Mutating a minibinder against ribosomal protein bS20

The starting design was a helical minibinder of 73 residues that lay with its second helix against the helices of bS20, a protein of the bacterial small ribosomal subunit. All structures and effects on binding described here came from computation, not from experiment.

Target sequence: MPHRKSAFKHLRADEKKRQRNRAIKSAVKTAIKKVEQAIAEGDVEKAQMLFREAVSKLDRAAQKGVIKKGTAARKKSRLAHKLNKLIAQQQAAQAQETQAA

Starting binder sequence: PGPAARAIRRRSPILYEIMRDRLDDLFNEHPPFAPPTEAQAEAQVRKDRGDDDEDIAAYLELYREVRAERARQ

The two are predicted to dock like this:
Amino acid sequence: MPHRKSAFKHLRADEKKRQRNRAIKSAVKTAIKKVEQAIAEGDVEKAQMLFREAVSKLDRAAQKGVIKKGTAARKKSRLAHKLNKLIAQQQAAQAQETQAA
Amino acid sequence: PGPAARAIRRRSPILYEIMRDRLDDLFNEHPPFAPPTEAQAEAQVRKDRGDDDEDIAAYLELYREVRAERARQ
């Protein structure tokens, strides 16, 4: 009786861990998509705010071992690159507008 | 880089980087001997971008190029 109860409890704990890991991975993917959507919309302020949230989720997921630290670093770097490209594009557009005025 | 990649990049370099990153992630989630299918790529892009048929078509063209590229490796 105790052995079967212990084995049953162990199986439920494994399933709960898998569900939590999937939820963390899903939250990370959603956070990245939100940054990319804001970048595609050209909304620098929103993209910067969402970028900070995505970095936090990526770091926490790596700390928990849900994703590898190298994966988290690569995803942060690629998001930062896209965000910096948007910022550079808008700075260039503003400089051109100022010269025309 | 193939014709689809060049066309997307010409229209929007940032959109190309977003699409390419998402495709690389999709392929990396599968073993090399069983790459993601076109149906799986379509399901992904419809979930992410909704009903923009032009963007969906461009994404699937890029998927085919990336699949061919990875098959040569």

Along the binder's helix 2, Ile14 rested against target Lys85 and Leu86, while Ile18 and Arg22 met target Glu36. The same helix turned Glu17, Asp21, Asp25 and Glu29 toward basic target side chains, and Asp48 reached target Lys33 from helix 3. This design served as the first running best.

The first design carried N28D, at a helix 2 asparagine with no lasting target contact. It finished about level with the start in the prediction. The aspartate found no steady partner either, and the mutation was not kept.

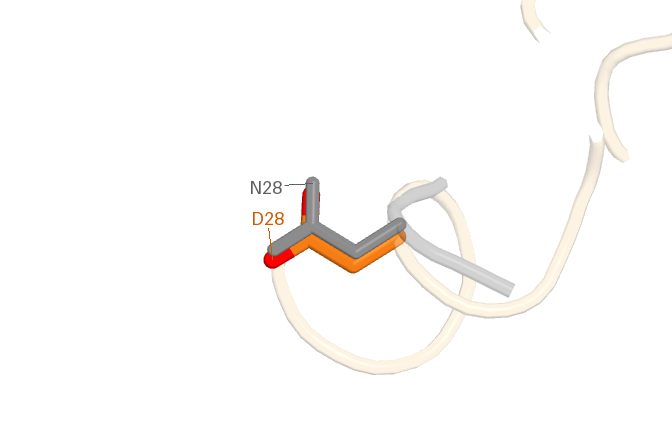
N28D, with the old side chain gray and the new one orange; target residues, blue in close-ups, are too distant to appear here. Here and below, any dashes link polar atoms that lie close in one sampled model; the text follows the consensus of the predictions, so the two can differ.

I18H+R22K changed the isoleucine lying against target Glu36 and the arginine salt-bridged to it. The design came out far behind in the prediction and could not be placed reliably on the target. Lysine preserved the charge, so the loss may have reflected arginine's geometry, isoleucine's nonpolar surface, or both.

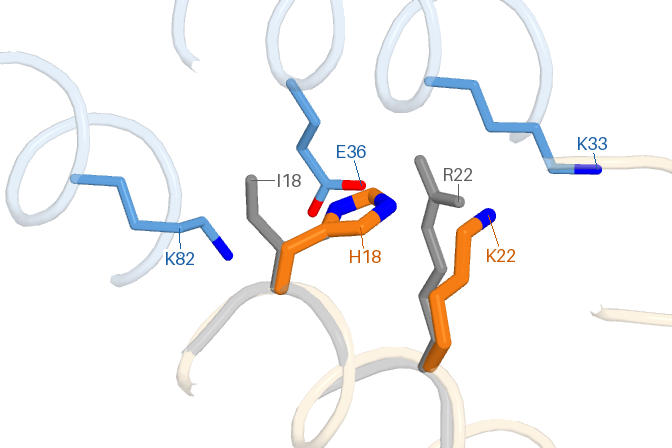
I18H+R22K laid onto the earlier pose, with target Lys33, Glu36 and Lys82.

D25R reversed the charge of a helix 2 aspartate paired with target Lys75. By the model, binding became far less likely. No dependable arrangement emerged, plausibly because an attraction to the lysine had become a repulsion.

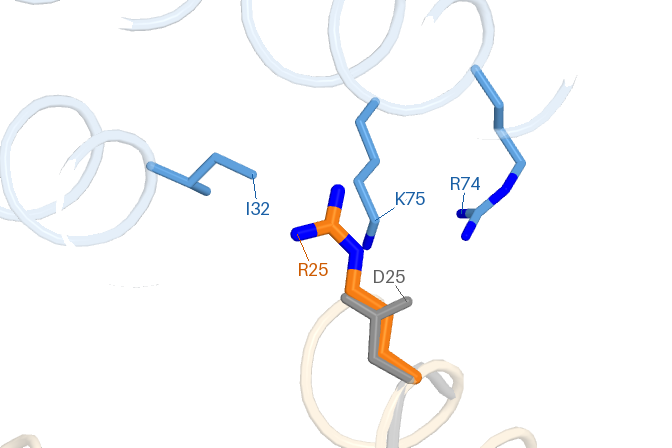
D25R overlaid on the earlier pose, beside target Ile32, Arg74 and Lys75.

D21W+D48W put tryptophans in place of Asp21, which bridged target Arg78 and Lys82, and Asp48, which paired with target Lys33. This design fell far behind in the prediction, its position on the target uncertain. Lost charge pairing and added bulk were possible causes at either site.

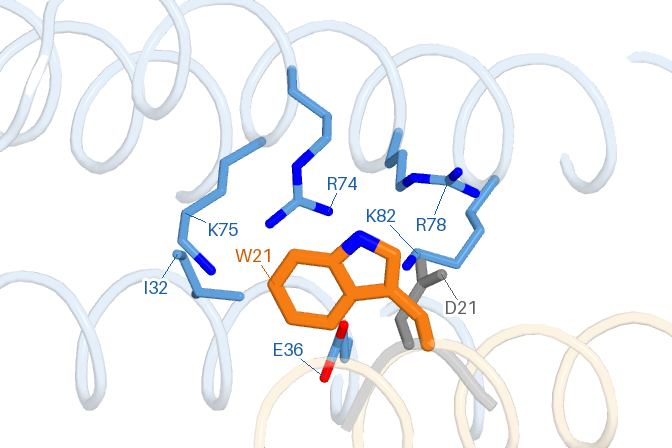
D21W on the earlier pose, among target Ile32, Glu36, Arg74, Lys75, Arg78 and Lys82.

D21F changed only Asp21, which sat near the like-charged target Glu36 as well as its basic partners. The variant was far less likely to bind, by the model, and had no trustworthy placement. The salt bridges apparently mattered more than relief from that repulsion, though the ring may also have fitted poorly.

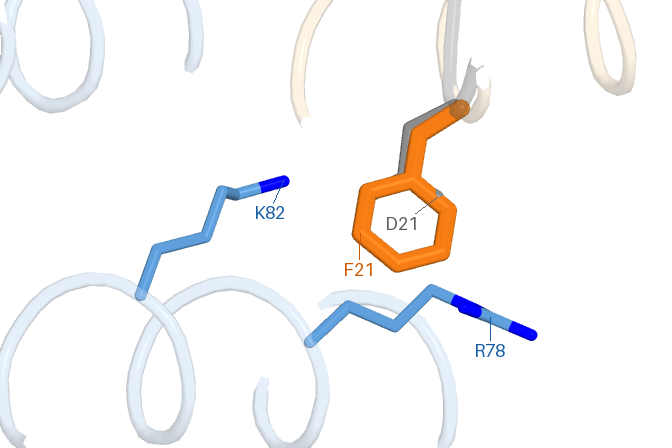
D21F superimposed on the earlier pose, with target Arg78 and Lys82.

D21N+R22V+E29I neutralized the helix 2 residues that paired with target Arg78 and Lys82, with Glu36, and with Lys29, respectively. The prediction put it far behind and left the complex unresolved. Removing complementary charges along the helix probably explained this, but no single mutation could be blamed.

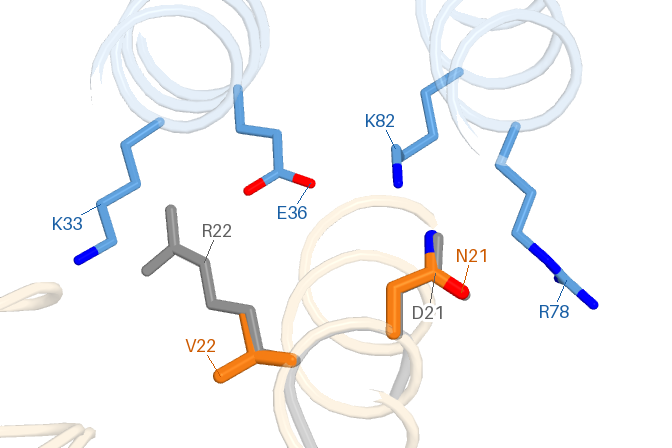
D21N and R22V on the earlier pose, with target Lys33, Glu36, Arg78 and Lys82.

R22I+D25E replaced the arginine facing target Glu36 and lengthened the acid facing target Lys75. The model judged binding far less likely and gave no reliable contacts. Isoleucine could not form a salt bridge, and glutamate's extra methylene may have misplaced its charge.

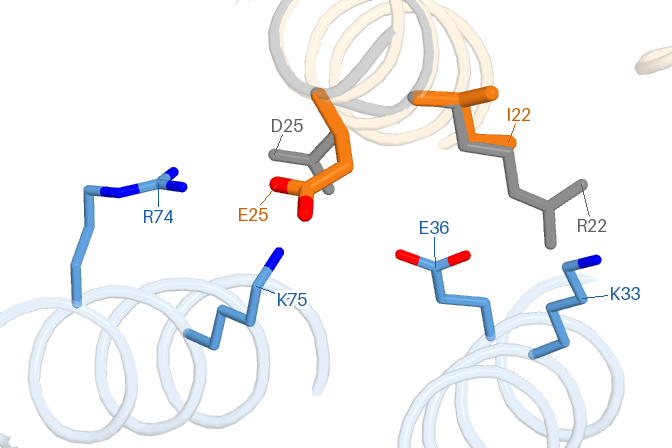
R22I+D25E laid onto the earlier pose, near target Lys33, Glu36, Arg74 and Lys75.

E17A+D21E lengthened Asp21 and truncated Glu17, which had hydrogen-bonded to target His81, leaned on Lys82 and paired with Lys85. It ended far behind in the prediction, without a settled binding position. Position 21 may have needed aspartate's short reach as well as its charge, although the alanine could equally have been responsible.

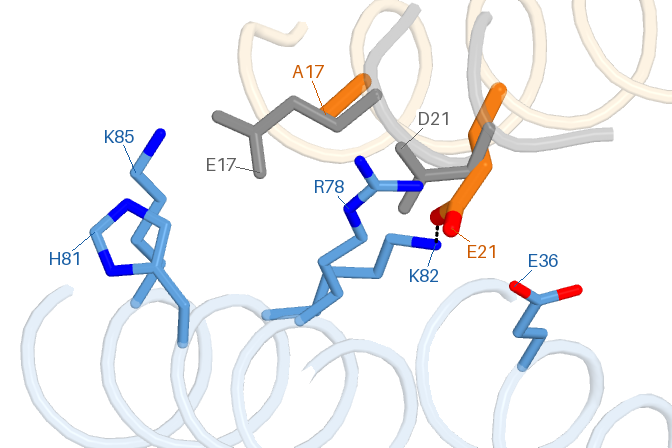
E17A+D21E, with target Glu36, Arg78, His81, Lys82 and Lys85.

D53P altered a helix 4 aspartate that made no persistent target contact. The design came out ahead in the prediction and became the running best. Pro53 also stayed off the target, but binder Asp24 gained salt bridges to target Arg74 and Arg78, and binder Asp21 settled against Arg78, while Asp48 lost its close fit against target Lys33. Proline restricts the backbone and may have steadied the fold, affecting the interface indirectly.

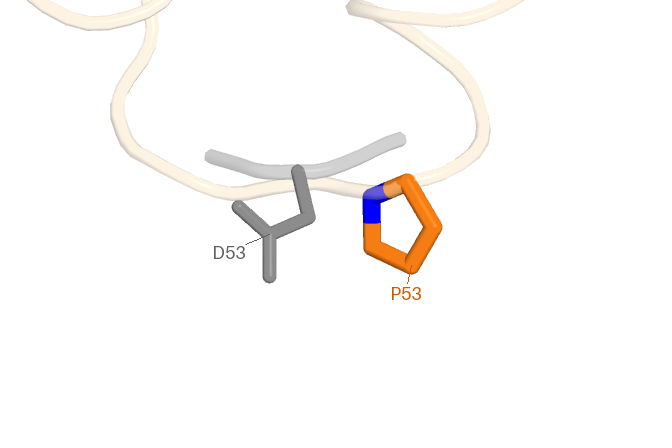
D53P, with no target residue near enough to draw.

On that background, F33D replaced a loop phenylalanine that had no regular target partner. Binding was less likely, by the model. Asp33 had no partner either, but binder Asp24 lost its new bridges, Ile18 left target Lys82, and Arg22 pressed against the like-charged target Lys33. The loop change may have shifted how helix 2 sat.

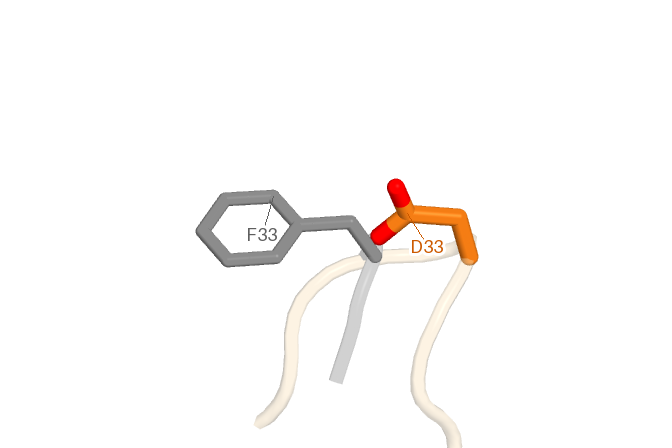
F33D, with no target residue within drawing distance.

S12N+N28D+F33D combined mutations at the loop residues Ser12 and Phe33, neither in steady contact, with one at Asn28, which now grazed target Arg74. It moved ahead in the prediction, and all three mutations joined D53P in the running best. None of the new side chains held a target contact. Elsewhere, binder Arg22 lay against target Lys33 and Glu36, Asp48 regained its fit against that lysine, and Lys47 no longer sat near it, although Asp24 lost its bridge to target Arg74. The contacts did not clearly explain the gain. N28D and F33D had not helped singly, but S12N was never tried alone, so the credit belonged to the combination.

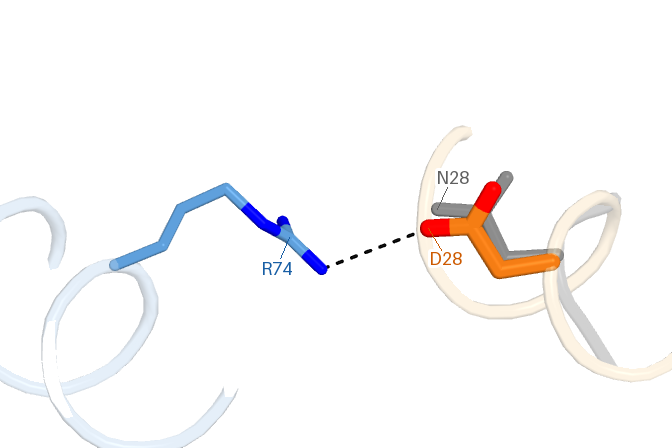
N28D, shown with target Arg74.

E17Q+D55I neutralized both Glu17, which touched target His81, Lys82 and Lys85, and Asp55, a helix 4 residue without a stable contact. The model rated this design more likely to bind, making it the running best. Gln17 retained only the contact with Lys82, and Ile55 made none. However, binder Asp25 gained a salt bridge to target Arg78, and binder Arg49 a hydrogen bond to target Gln37. A small repositioning, caused by either mutation, may have outweighed the lost interactions.

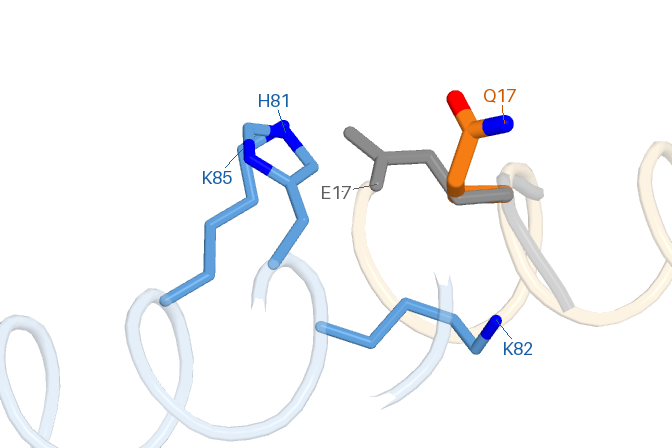
E17Q, with target His81, Lys82 and Lys85.

D24E+D48A+R49F changed Asp24, by now bridging target Arg74 and Arg78 again, and the helix 3 residues that held target Lys33 and Gln37. The result trailed far behind the running best in the prediction. Glu24 only brushed target Arg78, Ala48 scarcely reached target Gln37, and Phe49 had no steady partner. Binder Arg22 also stopped resting against target Glu36. Polar contacts lost from both helices probably accounted for the decline.

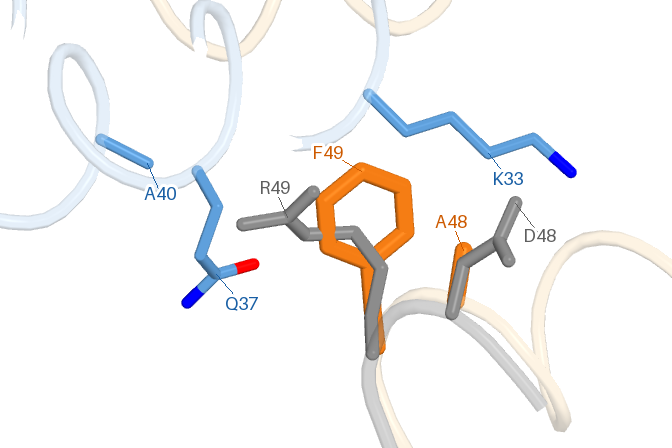
D48A and R49F, with target Lys33, Gln37 and Ala40.

N12D+D24E+R49F again changed the partners of target Arg74, Arg78 and Gln37, but spared Asp48 and altered the noncontacting loop residue Asn12. It was far less likely to bind, by the model. Glu24 merely skimmed target Arg78, Asp12 and Phe49 held no contacts, and binder Arg22 and Asp48 fitted less closely against their partners. Keeping Asp48 was thus no rescue, which cast suspicion on the shared D24E and R49F without separating them.

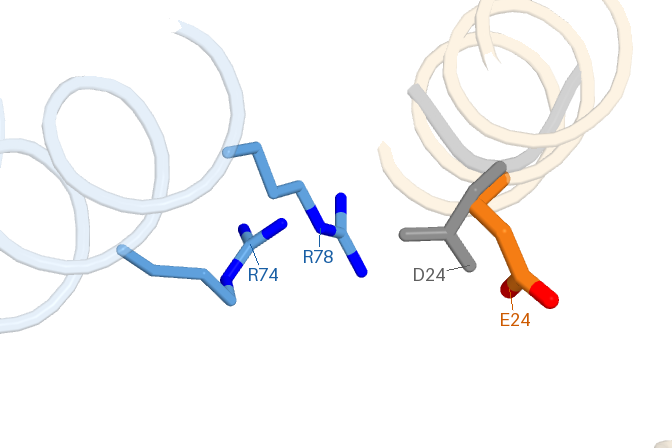
D24E, with target Arg74 and Arg78.

D21K+E29Y+R49T reversed the charge facing target Arg78 and Lys82 and replaced the partners of target Lys29 and Gln37. In the prediction it dropped far behind, with no credible docking position. A lysine among basic target residues was a likely cause, though the other mutations may have contributed.

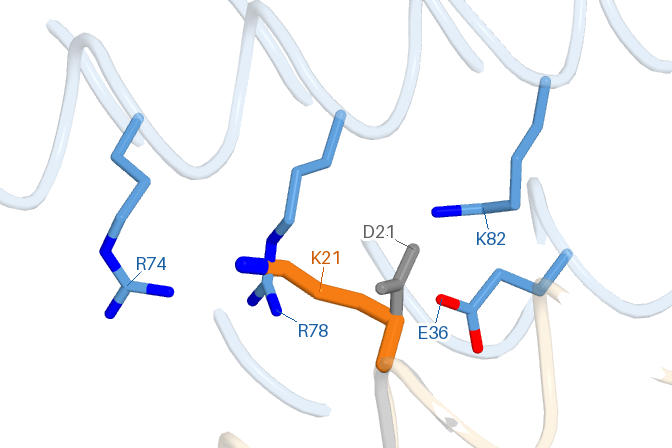
D21K overlaid on the earlier pose, with target Glu36, Arg74, Arg78 and Lys82.

I18N+R22G+D28N changed Ile18, then nestled against target Glu36, Ala40 and Lys82, along with Arg22 and Asp28, salt-bridged in the running best to target Glu36 and Arg74, respectively. The model made binding far less likely and could not position the binder with confidence. Lost nonpolar contact, lost charges and glycine's tendency to loosen helices could each have played a part.

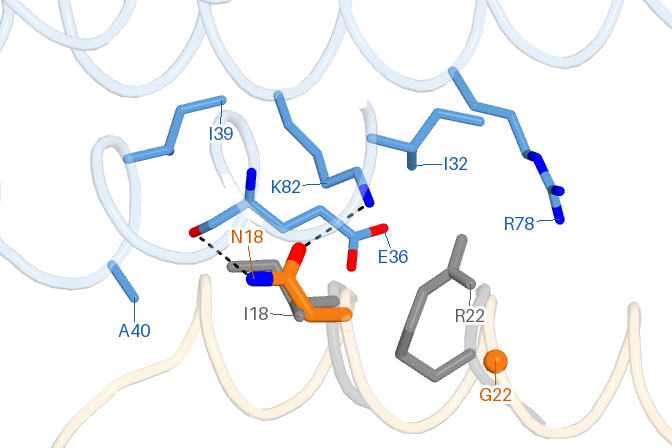
I18N and R22G, with target Ile32, Glu36, Ile39, Ala40, Arg78 and Lys82.

The best design overall carried S12N+E17Q+N28D+F33D+D53P+D55I. It came out far ahead of the start in the prediction, with a confidently modelled interface.

Final binder sequence: PGPAARAIRRRNPILYQIMRDRLDDLFDEHPPDAPPTEAQAEAQVRKDRGDDPEIIAAYLELYREVRAERARQ

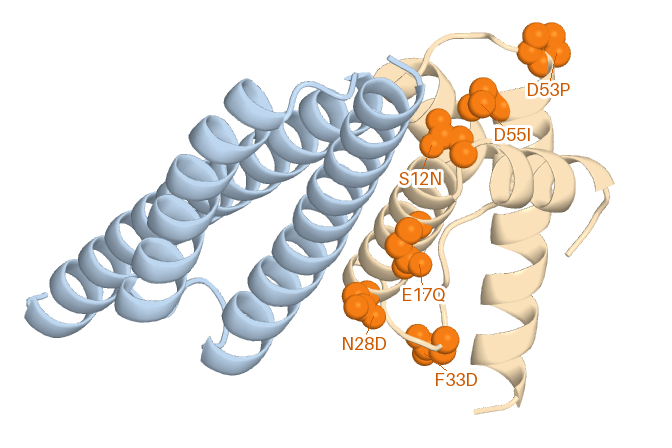
The final complex, with the target pale blue, the binder pale orange and side chains that differ from the start as orange spheres.

Against bS20, the predictions favored a helix presenting acids to a basic surface. Binder Asp21, Asp24, Asp25 and Asp28 served the cluster of target Arg74, Lys75, Arg78 and Lys82, while binder Glu29 paired with target Lys29. Ile14 supplied nonpolar contact around target Leu86, Ile18 did so around target Ala40, and the positive Arg22 answered target Glu36. From helix 3, Asp48 and Arg49 offered polar partners to target Lys33 and Gln37. A neutral glutamine was acceptable at binder position 17, and proline was favored at 53, outside the interface.

The clearest changes to avoid were an aromatic ring at binder position 21 and a positive charge at 25. Designs that replaced Ile18, Arg22 or Arg49, or lengthened the aspartate at 21, 24 or 25, were also disfavored, although those mutations were tried only in combinations.